# A nanobody against the charged surface of CopC

Charged side chains are comfortable in water, and a binder that covers them must repay the solvation it takes away. This site on the copper resistance protein CopC, from a Chthoniobacterales bacterium, poses that problem across strands and loops where arginines and carboxylates lie among serines, leucines and a proline.

Target sequence: MSHLSALAAALTLLALQTSALAHSTLDRSEPKDGAILKELPNEIRIWFTEPIKVGLSTVEARNEAGHQIDRQDLRADKKEPVLVSLSLLPNLGVGTYRVSWTAVAQDMHVSKGSYSFRITP

Starting nanobody: EVKLVESGGGLVQPGGSLRLSCAASGSISGDIAMGWYRQTPGKQRDLVADILSPNKILYGDSVKGRFTISRDNTKNTVYLQMNSLKPEDTAVYYCYGYLEGGGDYWGQGTQVTVSS

All structures and outcomes here are computed, with each sequence change judged from a predicted interface rather than an experiment. Numbering is sequential along each chain, not by an antibody scheme. Every swap is in the binder, and each mutant is built on and compared with the incumbent, the best design so far.

## The CDR loops and the target's arginines

The first mutant combines Ile28→Asp, Ile57→Asn, Leu58→Ile and Glu100→Asp. Neither isoleucine has a steady contact, Leu58 grazes target Leu89, and Glu100 forms a salt bridge with target Arg75. The predicted loss is large, and no reliable pose emerges. A shorter acid may miss the arginine, but any of the swaps could be responsible.

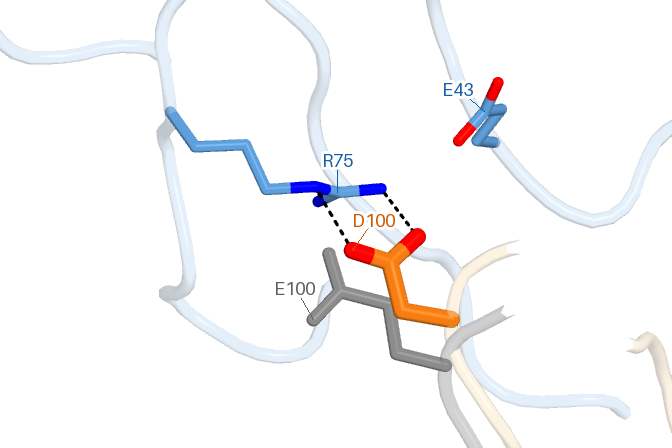
Glu100→Asp near target Glu43 and Arg75, with the old side chain gray, the new one orange and target residues blue. The close-ups each come from a single predicted structure, whose polar contacts are dashed; some don't hold up in repeat predictions, and the text doesn't count them.

Next come Asp50→Glu, Leu52→His and Tyr96→Ala. In CDR2, Asp50 pairs with target Arg71 while Leu52 rests against Arg71 and Gln72; in CDR3, Tyr96 lies on target Pro90. A large predicted loss follows, with the binder's placement uncertain. Disturbing these contacts together leaves the cause unresolved.

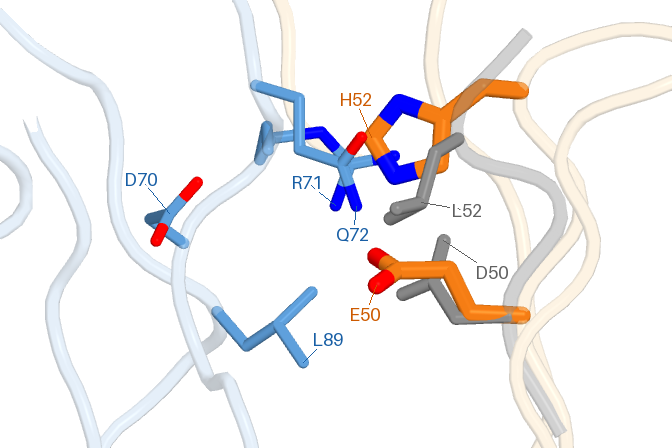
Leu52→His and Asp50→Glu, overlaid on the incumbent's pose, with target Asp70, Arg71, Gln72 and Leu89.

Leu52→Val alone alters the side chain against target Arg71 and Gln72. It too brings a large predicted loss and no settled pose. Valine is just as nonpolar in character but shorter and branched near the backbone, so leucine's reach and shape probably matter.

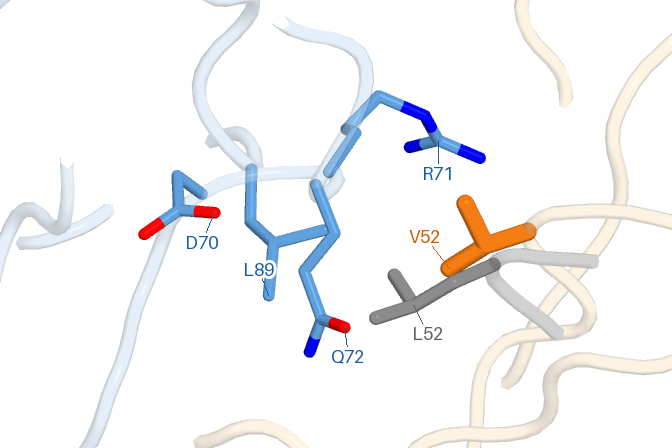
Leu52→Val beside target Asp70, Arg71, Gln72 and Leu89.

## Around target Arg71, Ser87 and Pro90

Tyr98→His replaces a CDR3 ring that lies against target Arg71 and Ser87 and hydrogen-bonds to the serine. The result is a predicted gain, and this mutant becomes the incumbent. His98 keeps only the Arg71 contact. Binder Gln44 also loses its hydrogen bond to the backbone of target Gly93, and binder Glu100 leaves Arg75. The smaller ring may fit more easily, but the contacts do not explain the gain.

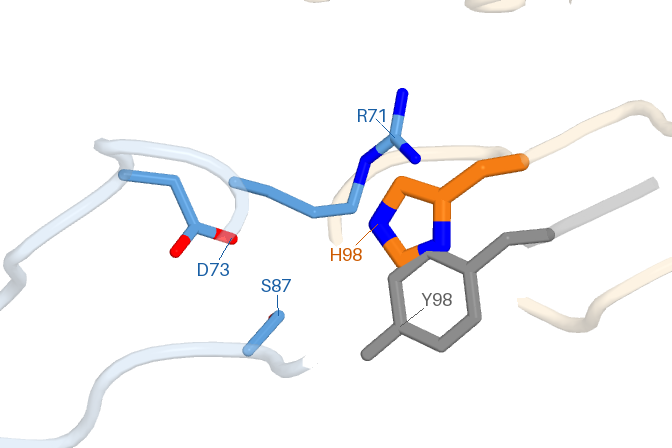
Tyr98→His with target Arg71, Asp73 and Ser87.

Asp50→Ser, Leu52→Asp, Leu58→Met and Tyr96→Ile arrive together. The old residues supply the Arg71 salt bridge, packing on Arg71 and Gln72, glancing contact with target Gln68 and Leu89, and cover for Pro90, respectively. The predicted loss is large, with no dependable complex. Moving the acid from position 50 to 52 evidently does not rescue this combination.

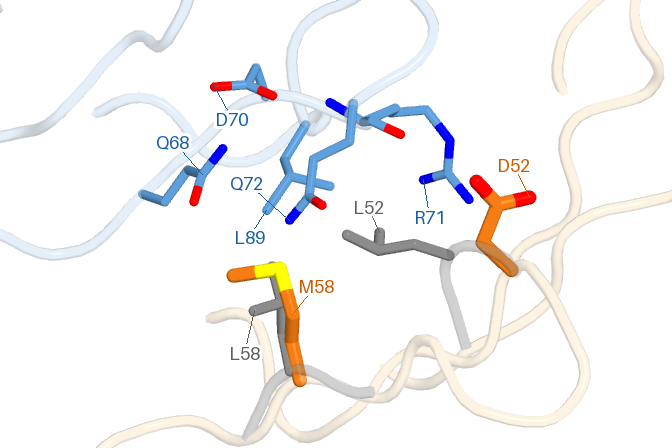
Leu52→Asp and Leu58→Met, overlaid on the incumbent's pose, with target Gln68, Asp70, Arg71, Gln72 and Leu89.

Asp50→Glu, now by itself, lengthens the partner of target Arg71 by one methylene. That suffices for a large predicted loss and an unresolved pose. Since the charge is unchanged, the salt bridge seems to require precise geometry.

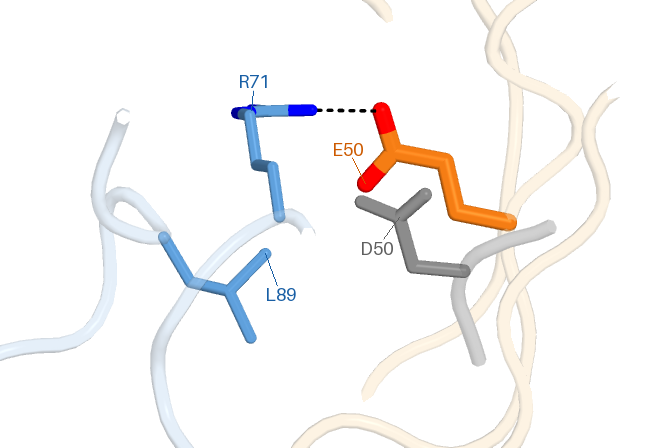
Asp50→Glu with target Arg71 and Leu89.

Another mutant carries Ala33→Ser, Leu58→Met and Tyr96→Gln. Ala33, in CDR1, brushes target Arg71, Leu58 skims Gln68 and Leu89, and Tyr96 covers Pro90. The outcome is a predicted loss, although Ser33 hydrogen-bonds to Arg71, Met58 packs against Leu89 and Gln96 still meets Pro90. Aromatic faces suit proline rings, so losing the tyrosine may outweigh the additions, though that swap is not isolated.

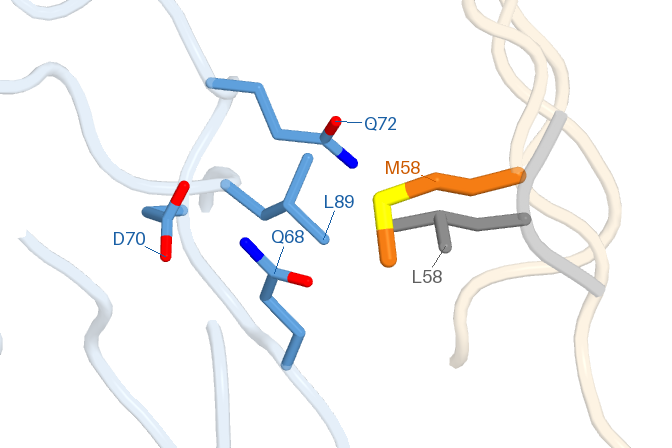
Leu58→Met with target Gln68, Asp70, Gln72 and Leu89.

Asp50→Trp, Ile51→Asp, Lys56→Ser and His98→Trp follow. Asp50 pairs with target Arg71, Ile51 barely reaches it, His98 leans on it, and Lys56 lies against target Gln72. A large loss is predicted, and no convincing pose remains. Removing the counter-charge while crowding the arginine with indoles is a plausible cause.

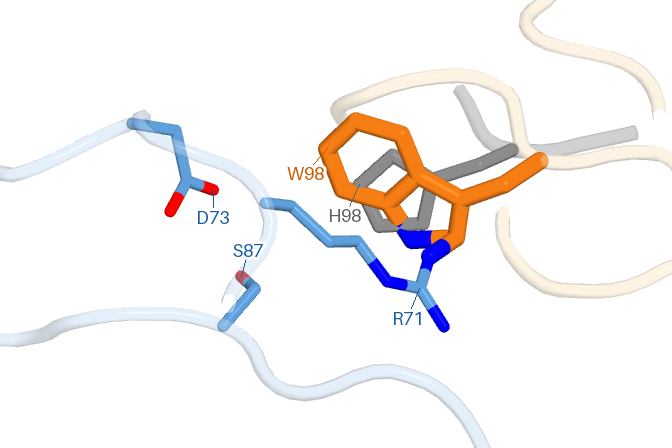
His98→Trp with target Arg71, Asp73 and Ser87.

Asp50→Ala simply deletes the carboxylate facing target Arg71. Again the predicted loss is large and the placement uncertain. Alanine adds no bulk, so the missing salt bridge is the likely reason. Together with the glutamate result, this suggests that both charge and length count.

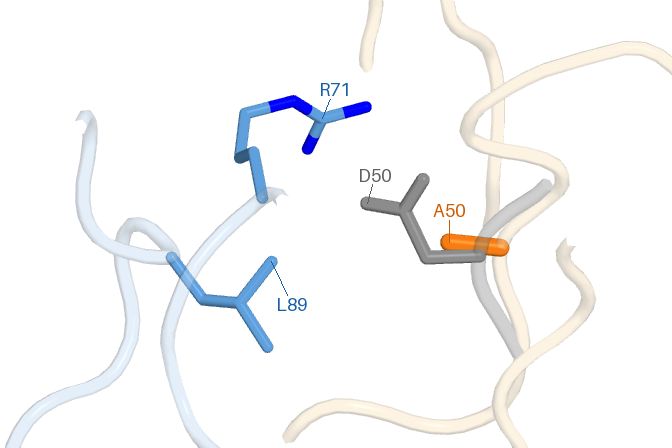
Asp50→Ala, overlaid on the incumbent's pose, with target Arg71 and Leu89.

## The binder's loops and the target's strands

Ile32→Leu, Ser53→Gly, Asn55→Gly and Glu100→Met change residues that have no steady contact in the incumbent. They yield a predicted gain and are all carried forward. Only Met100 engages the target, lying against Asp73 and Arg75, while binder His98 gains a hydrogen bond to Ser87. Methionine can cover the hydrocarbon parts of charged side chains, and the glycines may relax CDR2, but their contributions cannot be separated.

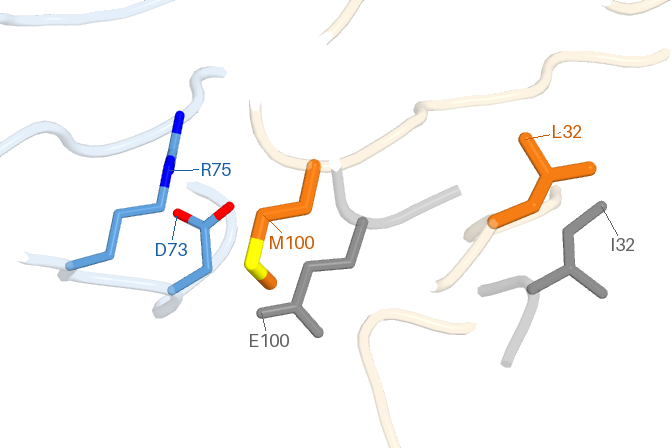
Glu100→Met and Ile32→Leu, with target Asp73 and Arg75.

Gly102→Arg adds a side chain at a CDR3 position with no lasting target contact. This is a predicted gain, giving a new incumbent. Arg102 has no steady partner either, but binder Met100 now also reaches target Ser85 and Leu86. The effect is probably indirect, perhaps through a less flexible loop.

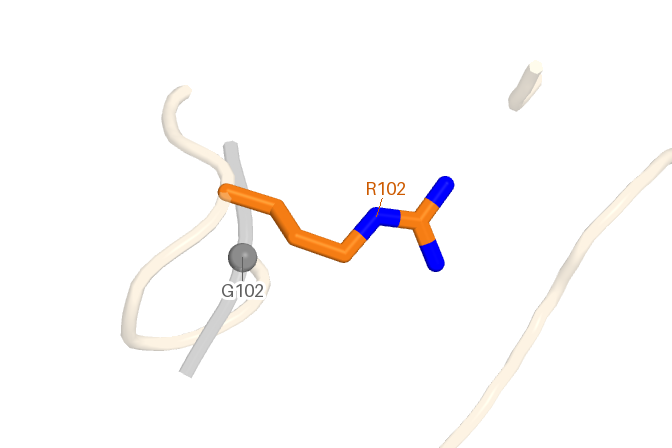
Gly102→Arg, with no target residue close enough to be drawn.

Gly30→Ser alters a CDR1 residue that also lacks a steady contact. The prediction is essentially unchanged, and the incumbent stays. Ser30 finds no partner, consistent with a position outside the interface.

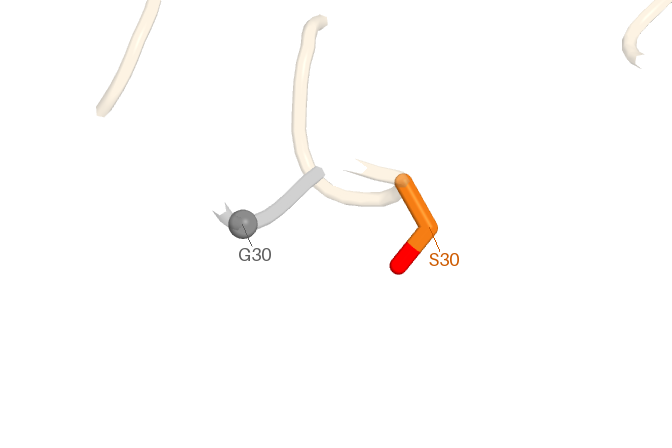
Gly30→Ser, with the old binder overlaid on the new pose and no target residue near enough to show.

Gly30→Ser returns with Tyr96→Phe and Gly101→Arg. Gly30 stands clear of the target, Tyr96 covers Pro90, and Gly101 just grazes target Glu43. A predicted gain makes this mutant the incumbent. Ser30 remains unengaged and Phe96 stays on Pro90. Arg101 forms a salt bridge with target Asp77, hydrogen-bonds to Ser85 and makes a backbone hydrogen bond to Glu43. Binder Gly53 gains a backbone-to-backbone bond with Arg71, while His98 shifts its packing from Arg71 to target Asn42. The arginine's network is the likeliest explanation, although Phe96 may contribute.

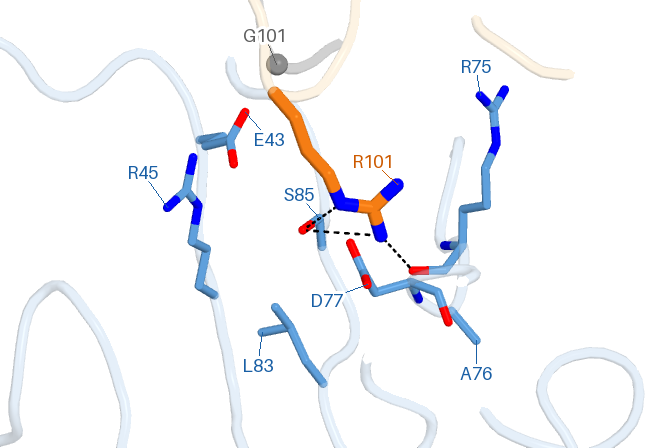
Gly101→Arg among target Glu43, Arg45, Arg75, Asp77, Leu83 and Ser85.

## Backbone and side-chain contacts of CDR2 and CDR3

Gly53→Tyr, Leu58→Ile and Phe96→Val alter, in turn, the backbone partner of target Arg71, a faint contact with Leu89 and the ring on Pro90. The predicted loss is large, leaving no credible pose. Tyrosine could obstruct the backbone's close approach, and valine offers proline less surface; either might matter.

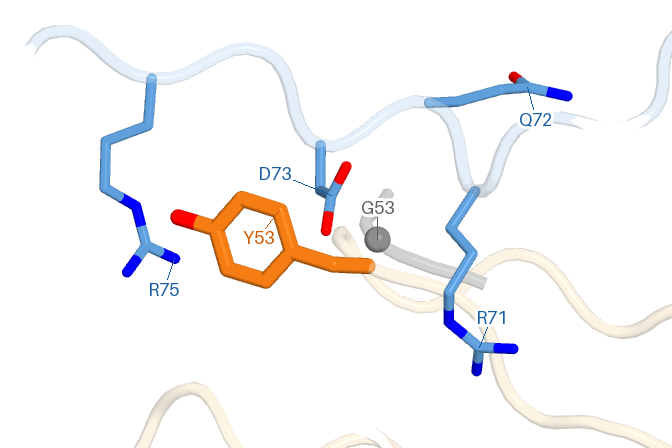
Gly53→Tyr, overlaid on the incumbent's pose, with target Arg71, Gln72, Asp73 and Arg75.

Met34→Trp, Asp50→Asn, Ile51→Asp and Arg101→His are made together. Met34 grazes target Arg71, Asp50 pairs with it, Ile51 bonds to it through the backbone, and Arg101 engages Glu43, Asp77 and Ser85. The model predicts a large loss and cannot place the binder reliably. Neutral asparagine and short, mostly uncharged histidine would probably forfeit both salt bridges.

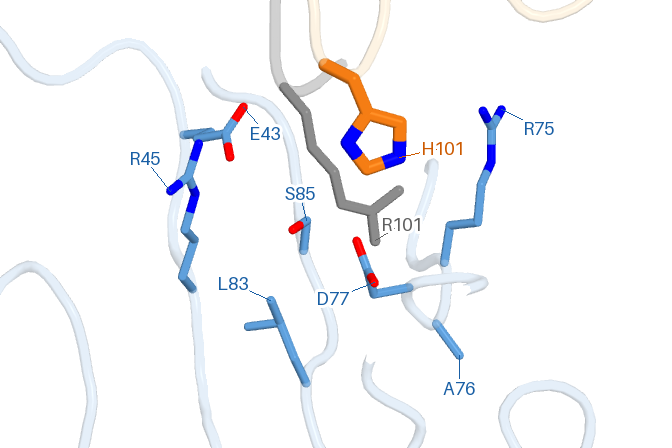
Arg101→His, overlaid on the incumbent's pose, with target Glu43, Arg45, Arg75, Asp77 and Ser85.

Met100→Thr shortens the side chain spanning target Asp73, Arg75, Ser85 and Leu86. A large predicted loss results. Thr100 retains only Arg75. Binder Asp31 loses its salt bridge to Arg75, and Ile51 and Gly53 lose their backbone bonds to Arg71. New contacts from binder Leu52, Asp61 and His98, to target Gln72, His67 and Arg71 respectively, do not compensate. Methionine's reach apparently helps seat the wider interface.

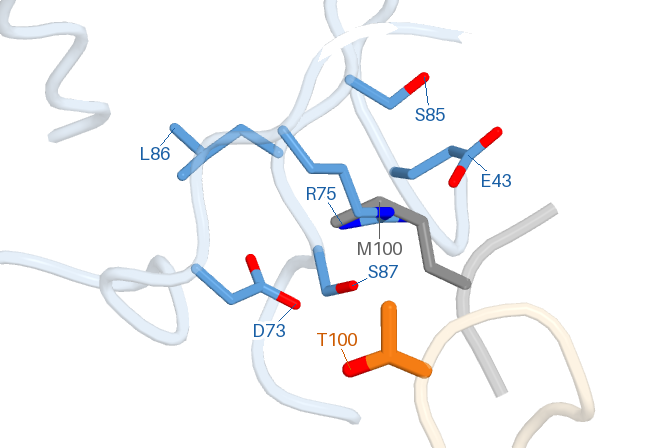
Met100→Thr with target Asp73, Arg75, Ser85, Leu86 and Ser87.

## The assembled interface

The best design carries Gly30→Ser, Ile32→Leu, Ser53→Gly, Asn55→Gly, Tyr96→Phe, Tyr98→His, Glu100→Met, Gly101→Arg and Gly102→Arg. It shows a large predicted gain over the start, with a confidently modelled interface.

Final nanobody: EVKLVESGGGLVQPGGSLRLSCAASGSISSDLAMGWYRQTPGKQRDLVADILGPGKILYGDSVKGRFTISRDNTKNTVYLQMNSLKPEDTAVYYCFGHLMRRGDYWGQGTQVTVSS

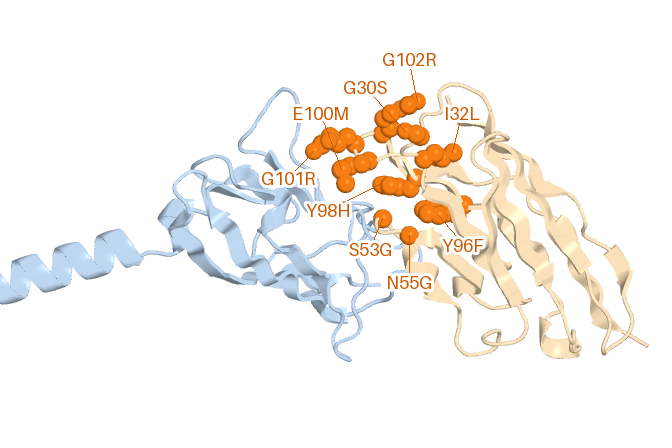
The final complex, with the target pale blue, the binder pale orange and side chains that differ from the start as orange spheres.

The predictions favor surrounding target Arg71 with binder Asp50, Leu52 and the backbone of residues 51 and 53. In CDR3 they favor histidine over tyrosine at 98, by target Ser87, and a long, flexible methionine at 100, with Asp31 of CDR1 pairing with the neighboring Arg75. Arg102 appears to help indirectly. Less well isolated are the preferences for arginine at 101, facing target Asp77, and an aromatic ring at 96, which joins framework Tyr37 and Trp106 on target Pro90.

They disfavor lengthening or removing the acid at 50, short branched side chains at 52 and 100, and possibly bulk at 53. At this site, even a chemically conservative swap can undo the modelled fit.